# Side-chain replacements in a nanobody directed at N-formylglutamate amidohydrolase

This site on an alphaproteobacterial N-formylglutamate amidohydrolase mixes exposed aromatic rings with acidic and basic side chains, spread over helix, strand and loop. A binder has to cover the nonpolar surface while leaving the neighbouring charges paired or solvated.

Target sequence: MKTLDPVLPTCFRPEGSGGALILCDHASNHIPPALDGLGLDPEYLDCHIAVDIGAATVSERLSYLLDAPAILANVSRLVVDPNRDPHTQNPIPQTSDGVDIPGNQGLSAAQRTARLDAYFHPYHRACEDQRAAMMAAGQKPVVIGLHSFTPVMNGIARPWEIGFLYAGDDRLYRSMRGPLAQEWGLNVGDNELFRDRALLQHAPAWRSAWIDAGYHRATSGSDW

Starting nanobody (VHH) sequence: QWQLVESGGGLVQAGGSLRLSCTASGFTFSNALFGWYRQTAGNEREWVAFIFVLGDTEYADSVKGRFTISRDNAKNTVYLQMNSLKPEDTAVYYCAAEITVTTVGRGPRKTYWGQGTPVTVSS

This is the structural model for those sequences.
Amino acid sequence: MKTLDPVLPTCFRPEGSGGALILCDHASNHIPPALDGLGLDPEYLDCHIAVDIGAATVSERLSYLLDAPAILANVSRLVVDPNRDPHTQNPIPQTSDGVDIPGNQGLSAAQRTARLDAYFHPYHRACEDQRAAMMAAGQKPVVIGLHSFTPVMNGIARPWEIGFLYAGDDRLYRSMRGPLAQEWGLNVGDNELFRDRALLQHAPAWRSAWIDAGYHRATSGSDW
Amino acid sequence: QWQLVESGGGLVQAGGSLRLSCTASGFTFSNALFGWYRQTAGNEREWVAFIFVLGDTEYADSVKGRFTISRDNAKNTVYLQMNSLKPEDTAVYYCAAEITVTTVGRGPRKTYWGQGTPVTVSS
Repeated sequence: MKTLDPVLPTCFRPEGSGGALILCDHASNHIPPALDGLGLDPEYLDCHIAVDIGAATVSERLSYLLDAPAILANVSRLVVDPNRDPHTQNPIPQTSDGVDIPGNQGLSAAQRTARLDAYFHPYHRACEDQRAAMMAAGQKPVVIGLHSFTPVMNGIARPWEIGFLYAGDDRLYRSMRGPLAQEWGLNVGDNELFRDRALLQHAPAWRSAWIDAGYHRATSGSDW
Repeated sequence: QWQLVESGGGLVQAGGSLRLSCTASGFTFSNALFGWYRQTAGNEREWVAFIFVLGDTEYADSVKGRFTISRDNAKNTVYLQMNSLKPEDTAVYYCAAEITVTTVGRGPRKTYWGQGTPVTVSS
């Protein structure tokens, strides 16, 4: 029986003490070689279905500016989406934004488990281990889920430039909305798609960040 | 032992171009961010440009649009392309590195410096 080799995440500044932990679930468009490109035209790997465009570089910049650890997934969301709960959602999409994913069709239970074991669980374990190490060192990090989004999805324009998604803890939103709107002139979303934790809004440049204040647990086994 | 070696400096007329190189050894090149700094006699080193691990760049206002930093991970080399040079760009240029993707235990942060390469821009 053929197993998949794990692809571990990248961690910037694991000793950072700036009071934040940055998680970038959709940082990479990488398809592990064993999966033969999922049968996709390679042009799709540079599209939003495969990766959050700009999110990886913004995560590194925030890690530097904040002196904060940042953990970046190194496998495309098309292979297995770490921001989907495998117990209540399907983390392996058969279609995405109207694109069929040939390598994801007709997967057996064993093939699904192999992907979770190789890519999903190791990523989340690394995130929890980093958070636990920071807590053990006396920190209480704000966990920031960093995403980017397309300004038009499924034919629907999204008018805000940066959005905050939170599940009760709005401290980061309240602290940042004024400065972002007044000093930077950004349209700030306030949980406008509350039930969609993947909501992201770009500022005028690809460098904008989606900030998920009080990051809500989106996957099984993780307590953020 | 880590080492950063700059090259490509020299004398150039105002309006001309130079390309500086910084070759790194003794650490994992792809785990570091790199910067260029410059220093004139009697002054503190002035930051010029950064290039991050993932390739994003940042520039000092005095060089935006004229200078371009780049990296080639396969050659362990960082470049500074300097165009439209002015006499004010005359300085010793230093390459610097900071390792941000940690592969070894919890040590103090350290900036690694090259020995510098002089650039003179004549009017």

All structures and binding changes here are computational predictions, unconfirmed by measurement. Numbering is sequential along each chain and follows no antibody scheme.

Initially, binder L33 in CDR1 and F50 and F52 in CDR2 gather around target Y64. Binder V53 and L54, with V101 in CDR3, cover target F12. Salt bridges reach target R13, E15, R61 and D67. Each design is compared with its parent, the best design so far.

## Design 1: L54V and D56K

Together, the CDR2 replacements L54V and D56K are predicted to be strongly deleterious. In the parent, L54 rests against target F12, A56, T57 and E60, while D56 pairs with target R61. The variant cannot be placed reliably. Lost packing and charge repulsion are plausible causes but cannot be separated.

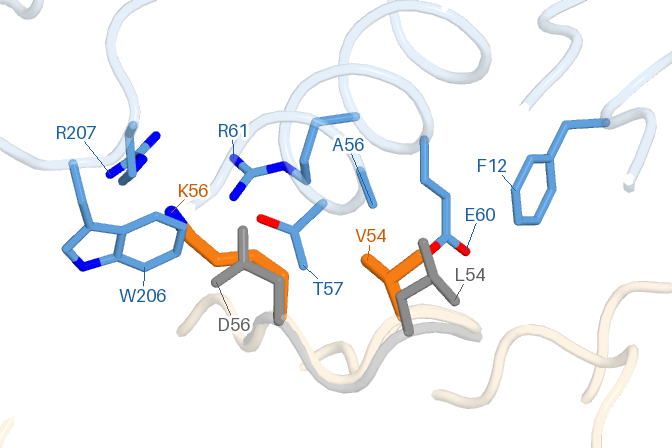
L54V and D56K overlaid on the parent's pose near target F12, A56, T57, E60 and R61, with old side chains gray, new ones orange and target residues blue. These views use one predicted model apiece and draw its polar contacts as dashes; only those that persist from model to model count as bonds in the text.

## Design 2: G105R

G105R, in CDR3, is predicted to be beneficial, and this design becomes the parent. Neither glycine nor arginine holds a persistent contact with the target here, so the contacts do not explain the gain.

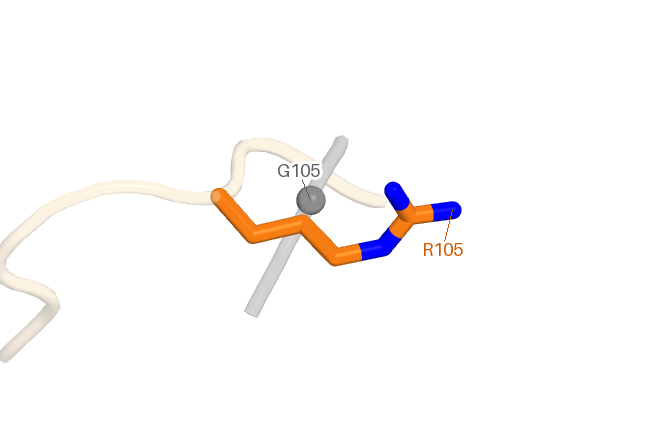
G105R, with no target residue near enough to be drawn.

## Design 3: F52E

A strongly deleterious effect is predicted for F52E in CDR2. The parent's phenylalanine lies across target E60, R61 and Y64, whereas the variant has no dependable binding geometry. Glutamate probably gives up this broad packing while bringing negative charge close to target E60.

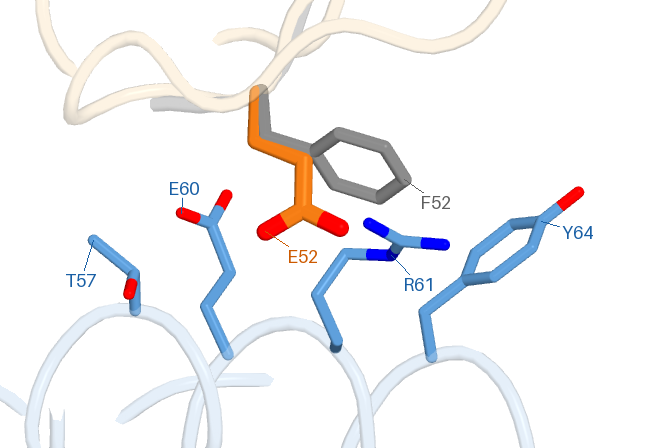
F52E overlaid on the parent's pose beside target T57, E60, R61 and Y64.

## Design 4: L54Y

L54Y is predicted to be strongly deleterious. Tyrosine keeps most of leucine's contacts, trading target T57 for L72. In CDR3, however, T100 leaves target R13 for F12, losing its backbone hydrogen bond, and V101 loses target T10. The larger ring appears to displace the neighbouring loop.

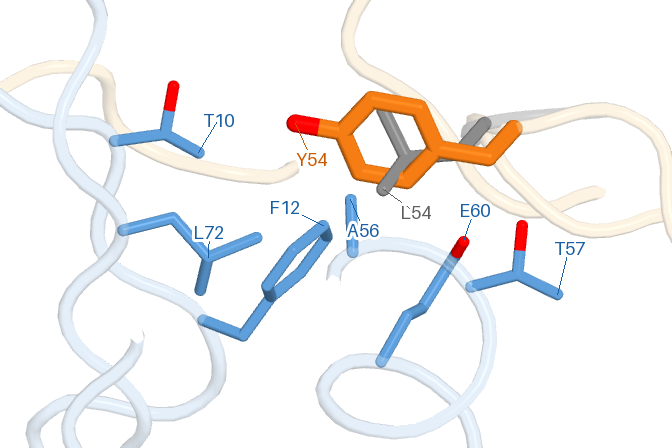
L54Y among target T10, F12, A56, T57, E60 and L72.

## Design 5: T102W

In CDR3, T102W is predicted to be deleterious. Tryptophan still lies against target P14 and adds a backbone hydrogen bond to target C11, while contact with target T57 passes from binder L54 to D56. These changes offer no clear reason for the decline.

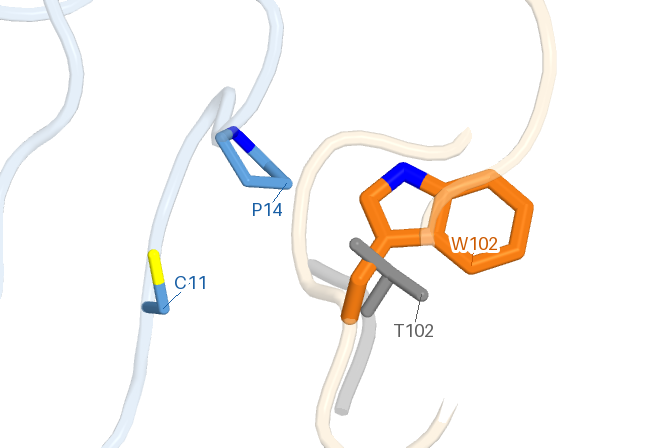
T102W beside target C11 and P14.

## Design 6: E58D and R109P

Combining E58D in CDR2 with R109P in CDR3 is predicted to be deleterious. The shorter acid keeps the salt bridge to target R61, which also gains a hydrogen bond from the backbone of binder T57. Proline forfeits the bridge to target D67 and only grazes target R13. That lost bridge may dominate, although neither replacement is isolated here.

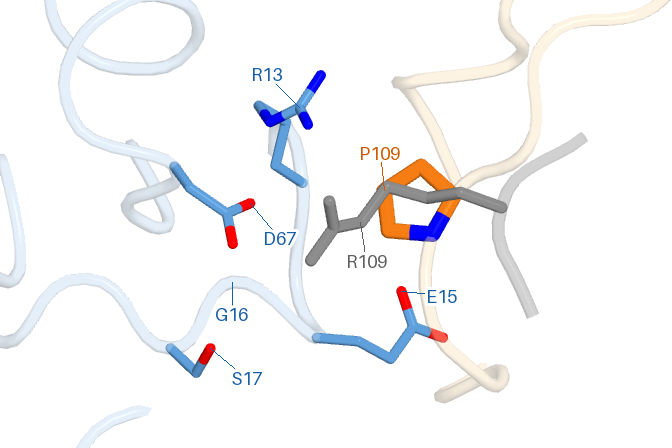
R109P near target R13, E15, G16 and D67.

## Design 7: V101L

The CDR3 replacement V101L is predicted to be strongly deleterious. Valine sits against T10 and F12 on the target strand, and with leucine no reliable complex emerges. The position may need valine's compact, β-branched shape, which also suits an extended backbone.

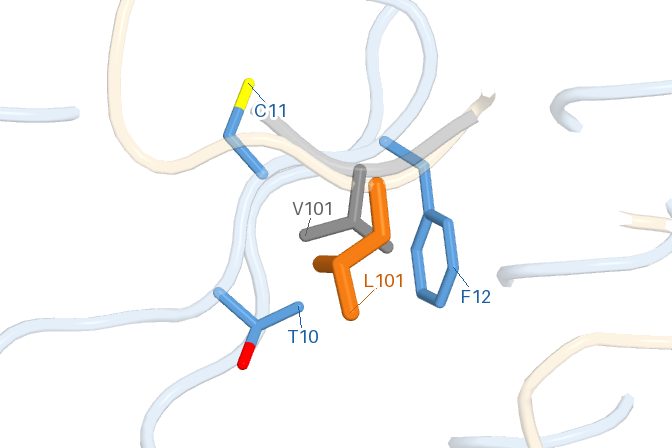
V101L with target T10, C11 and F12.

## Design 8: T102I

For T102I, the predicted effect is deleterious. Both residues touch target P14, so the contacts leave the result unexplained. Since tryptophan is also disfavoured, a small polar side chain may suit this position better than a hydrophobic one.

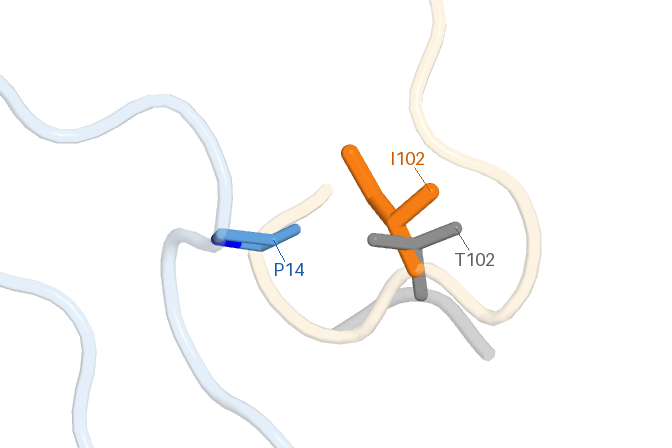
T102I next to target P14.

## Design 9: E58D and T102W

E58D with T102W is predicted to be deleterious. Binder D58 preserves the pairing with target R61, and W102 again meets target P14 and bonds to the backbone of target C11. T102W alone is already unfavourable, so the contribution of E58D remains unresolved.

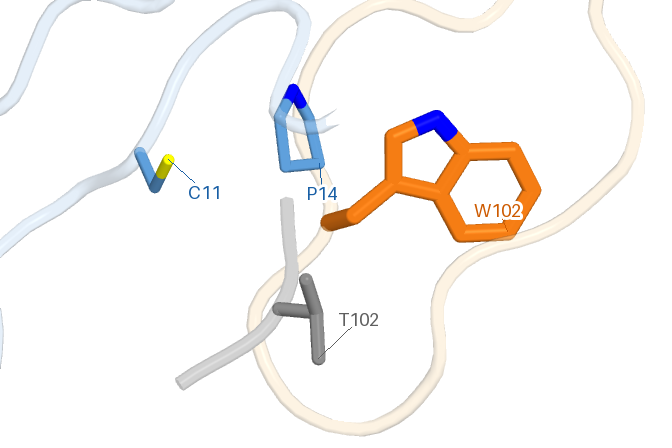
T102W alongside target C11 and P14.

## Design 10: D56S

D56S, in CDR2, is predicted to be beneficial and joins G105R in the parent. Aspartate's packing and salt bridge with target R61 give way to a hydrogen bond. Binder R105 gains a hydrogen bond to the backbone of target P14, while binder L54 loses target T57. Because binder E58 already pairs with target R61, a second acid may not repay the cost of shedding its water.

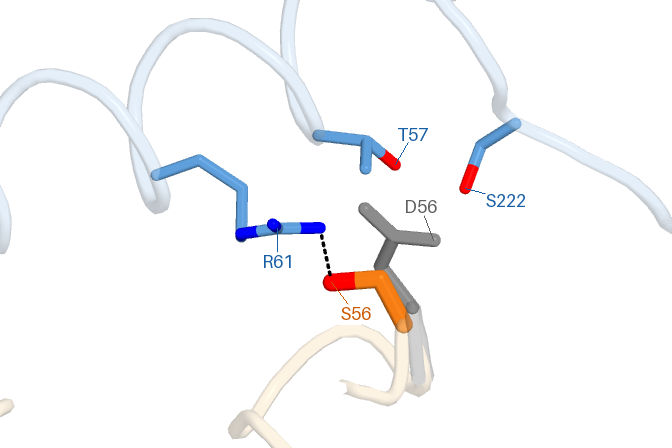
D56S near target T57, R61 and S222.

## Design 11: T102I

On the new parent, T102I is predicted to be deleterious once more. Packing against target P14 persists, but binder R105 loses its hydrogen bond to that residue's backbone. Exchanging the hydroxyl for a nonpolar group may alter how CDR3 sits.

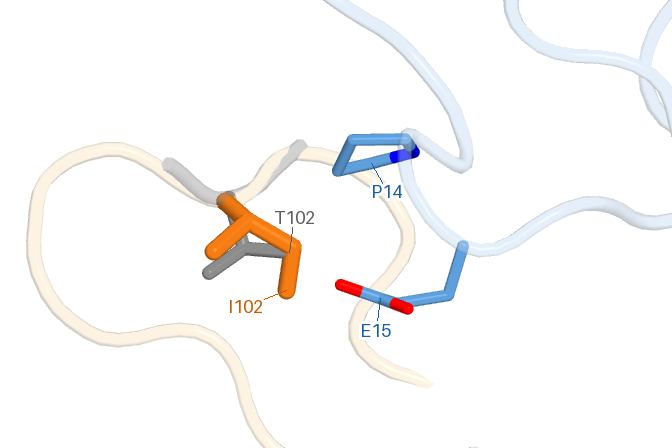
T102I beside target P14 and E15.

## Design 12: L54A and T102I

The pair L54A and T102I is predicted to be strongly deleterious. The parent's L54 covers target F12, A56 and E60, and its T102 touches target P14, but the variant's placement is uncertain. T102I alone costs less, suggesting that alanine adds to the loss by leaving leucine's space unfilled.

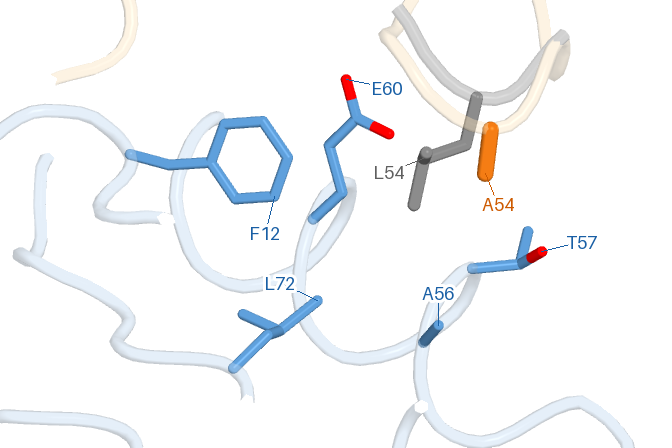
L54A with target F12, A56, T57, E60 and L72.

## Design 13: R106G and G107R

R106G and G107R, which move an arginine one step along CDR3, are predicted to be beneficial, and both are carried forward. Binder R106, initially paired with target E15, has no lasting contact in the parent. G106 now forms a backbone hydrogen bond to E15, which binder position 107 only brushes before and after. Binder R105 gains a hydrogen bond to target Q130. Glycine may let the loop settle differently, but the credit belongs to the pair.

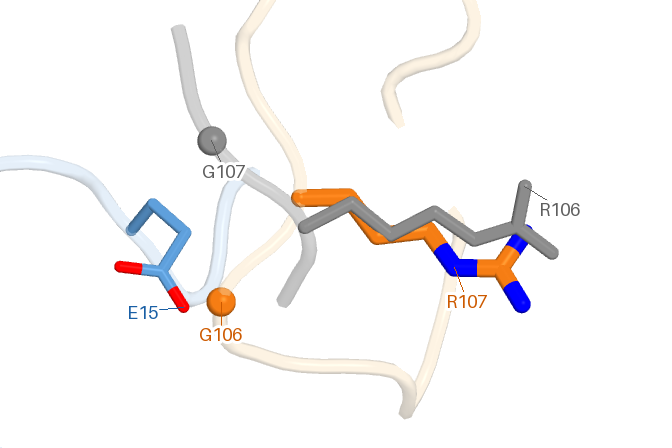
R106G and G107R near target E15.

## Design 14: V101W and G106R

A strongly deleterious outcome is predicted for V101W with G106R. Arginine trades the backbone bond to target E15 for a salt bridge. Tryptophan loses valine's packing on target T10 and F12, merely skimming C11 and F12. Binder T100 also stops packing against target R13, and T102 loses target C11 and P14. The bulky ring may lift CDR3 off the strand, though its effect is not isolated.

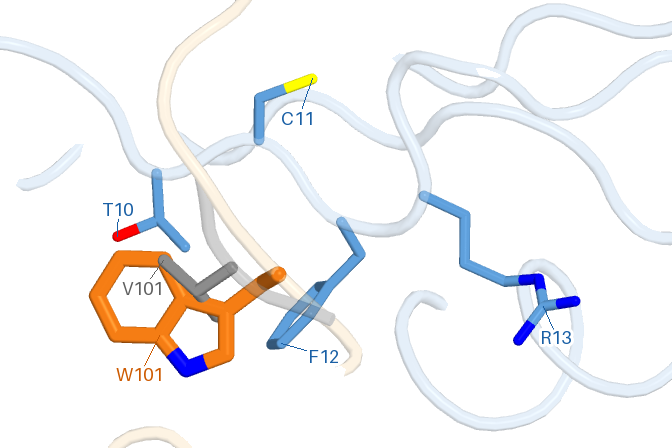
V101W beside target T10, C11, F12 and R13.

## Design 15: R109P

R109P alone is predicted to be deleterious. Proline makes no sustained contact, the salt bridge to target D67 disappears, and binder R105 no longer rests on target A133. Arginine's bridge seems to outweigh its proximity to the like charge of target R13, although proline may also distort the loop.

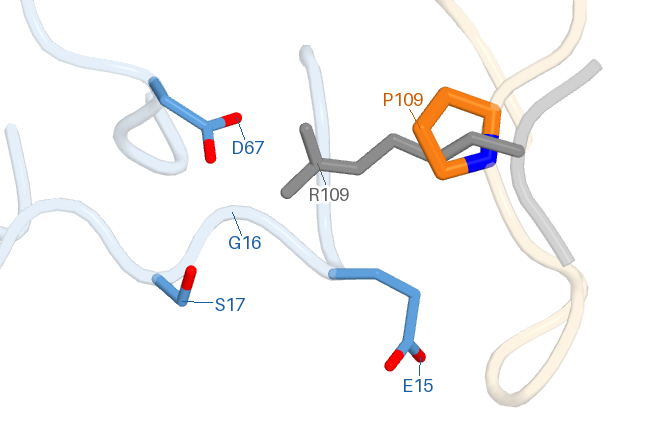
R109P with target E15, G16, S17 and D67.

## Design 16: L33Y and V53H

L33Y in CDR1 and V53H in CDR2 are jointly predicted to be strongly deleterious. In the parent, L33 touches target Y64, while V53 lies against target F12 and bonds through its backbone to target E60. The variant yields no trustworthy arrangement. Either larger, more polar side chain could crowd these patches.

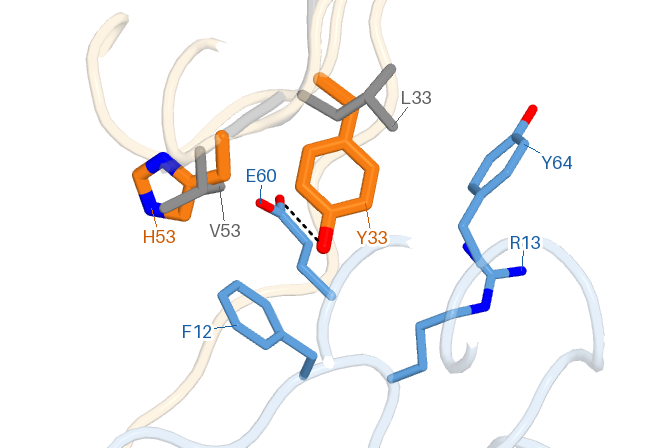
V53H and L33Y near target F12, R13, E60 and Y64.

## Design 17: T100S and G106R

Within CDR3, T100S plus G106R is predicted to be strongly deleterious. Serine keeps the backbone hydrogen bond with target R13 but loses the packing, plausibly for lack of threonine's methyl group. R106 makes only glancing contact with target E15, where glycine formed a hydrogen bond, and binder R105 loses target Q130 and A133. Either replacement could be responsible.

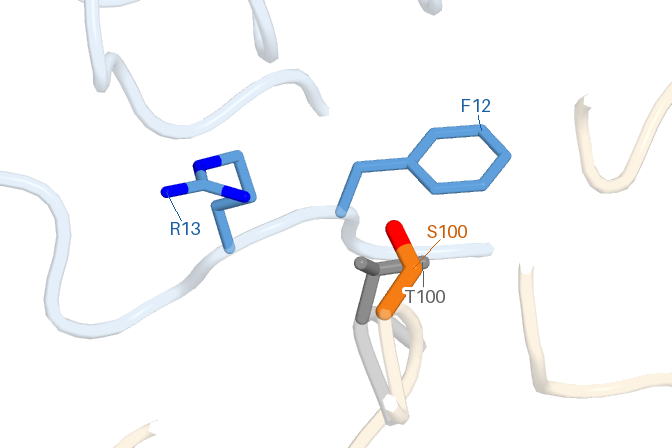
T100S beside target F12 and R13.

## The final design: D56S, G105R, R106G and G107R

Design 13 is the best overall, and its accumulated replacements are predicted to be strongly beneficial relative to the starting nanobody. Its interface is modelled with confidence.

Final sequence: QWQLVESGGGLVQAGGSLRLSCTASGFTFSNALFGWYRQTAGNEREWVAFIFVLGSTEYADSVKGRFTISRDNAKNTVYLQMNSLKPEDTAVYYCAAEITVTTVRGRPRKTYWGQGTPVTVSS

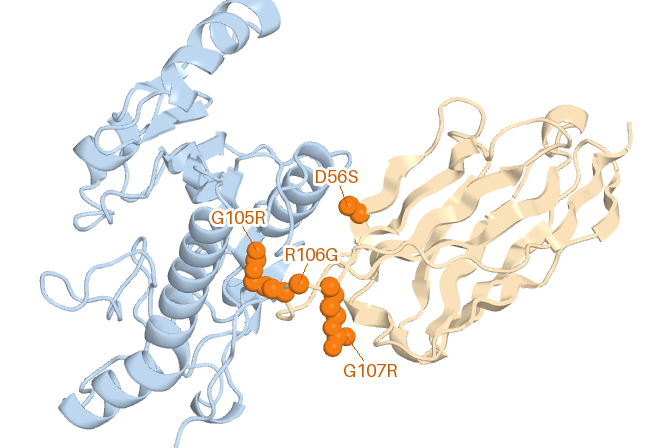
The whole final complex, with the target pale blue, the binder pale orange and side chains that differ from the start as orange spheres.

## What this target wants from a binder

The predictions favour a closely fitted nonpolar core. Binder L33, F50 and F52 surround target Y64, while V53, L54 and V101 cover target F12. Shape appears to matter as much as hydrophobicity, with an aromatic ring preferred at binder position 52, leucine at 54 and compact valine at 101.

Along the target strand and loop, the favoured design keeps small threonines at binder positions 100 and 102, whose backbones bond to target R13 and C11. At the rim, binder E58 and E98 pair with target R61 and R13, and binder R109 with target D67. Neutral serine is preferred to aspartate at binder position 56. The favoured CDR3 carries R105, G106 and R107 and reaches target Q130, A133 and E15.

The predictions disfavour an acid at binder position 52, larger side chains at 54 or 101, hydrophobic replacements at 102 and proline at 109. Shrinking 54 or 100, enlarging 33 and 53, and restoring R106 are also suspect, though each is seen only in combination. An added salt bridge or hydrogen bond does not by itself ensure better predicted binding.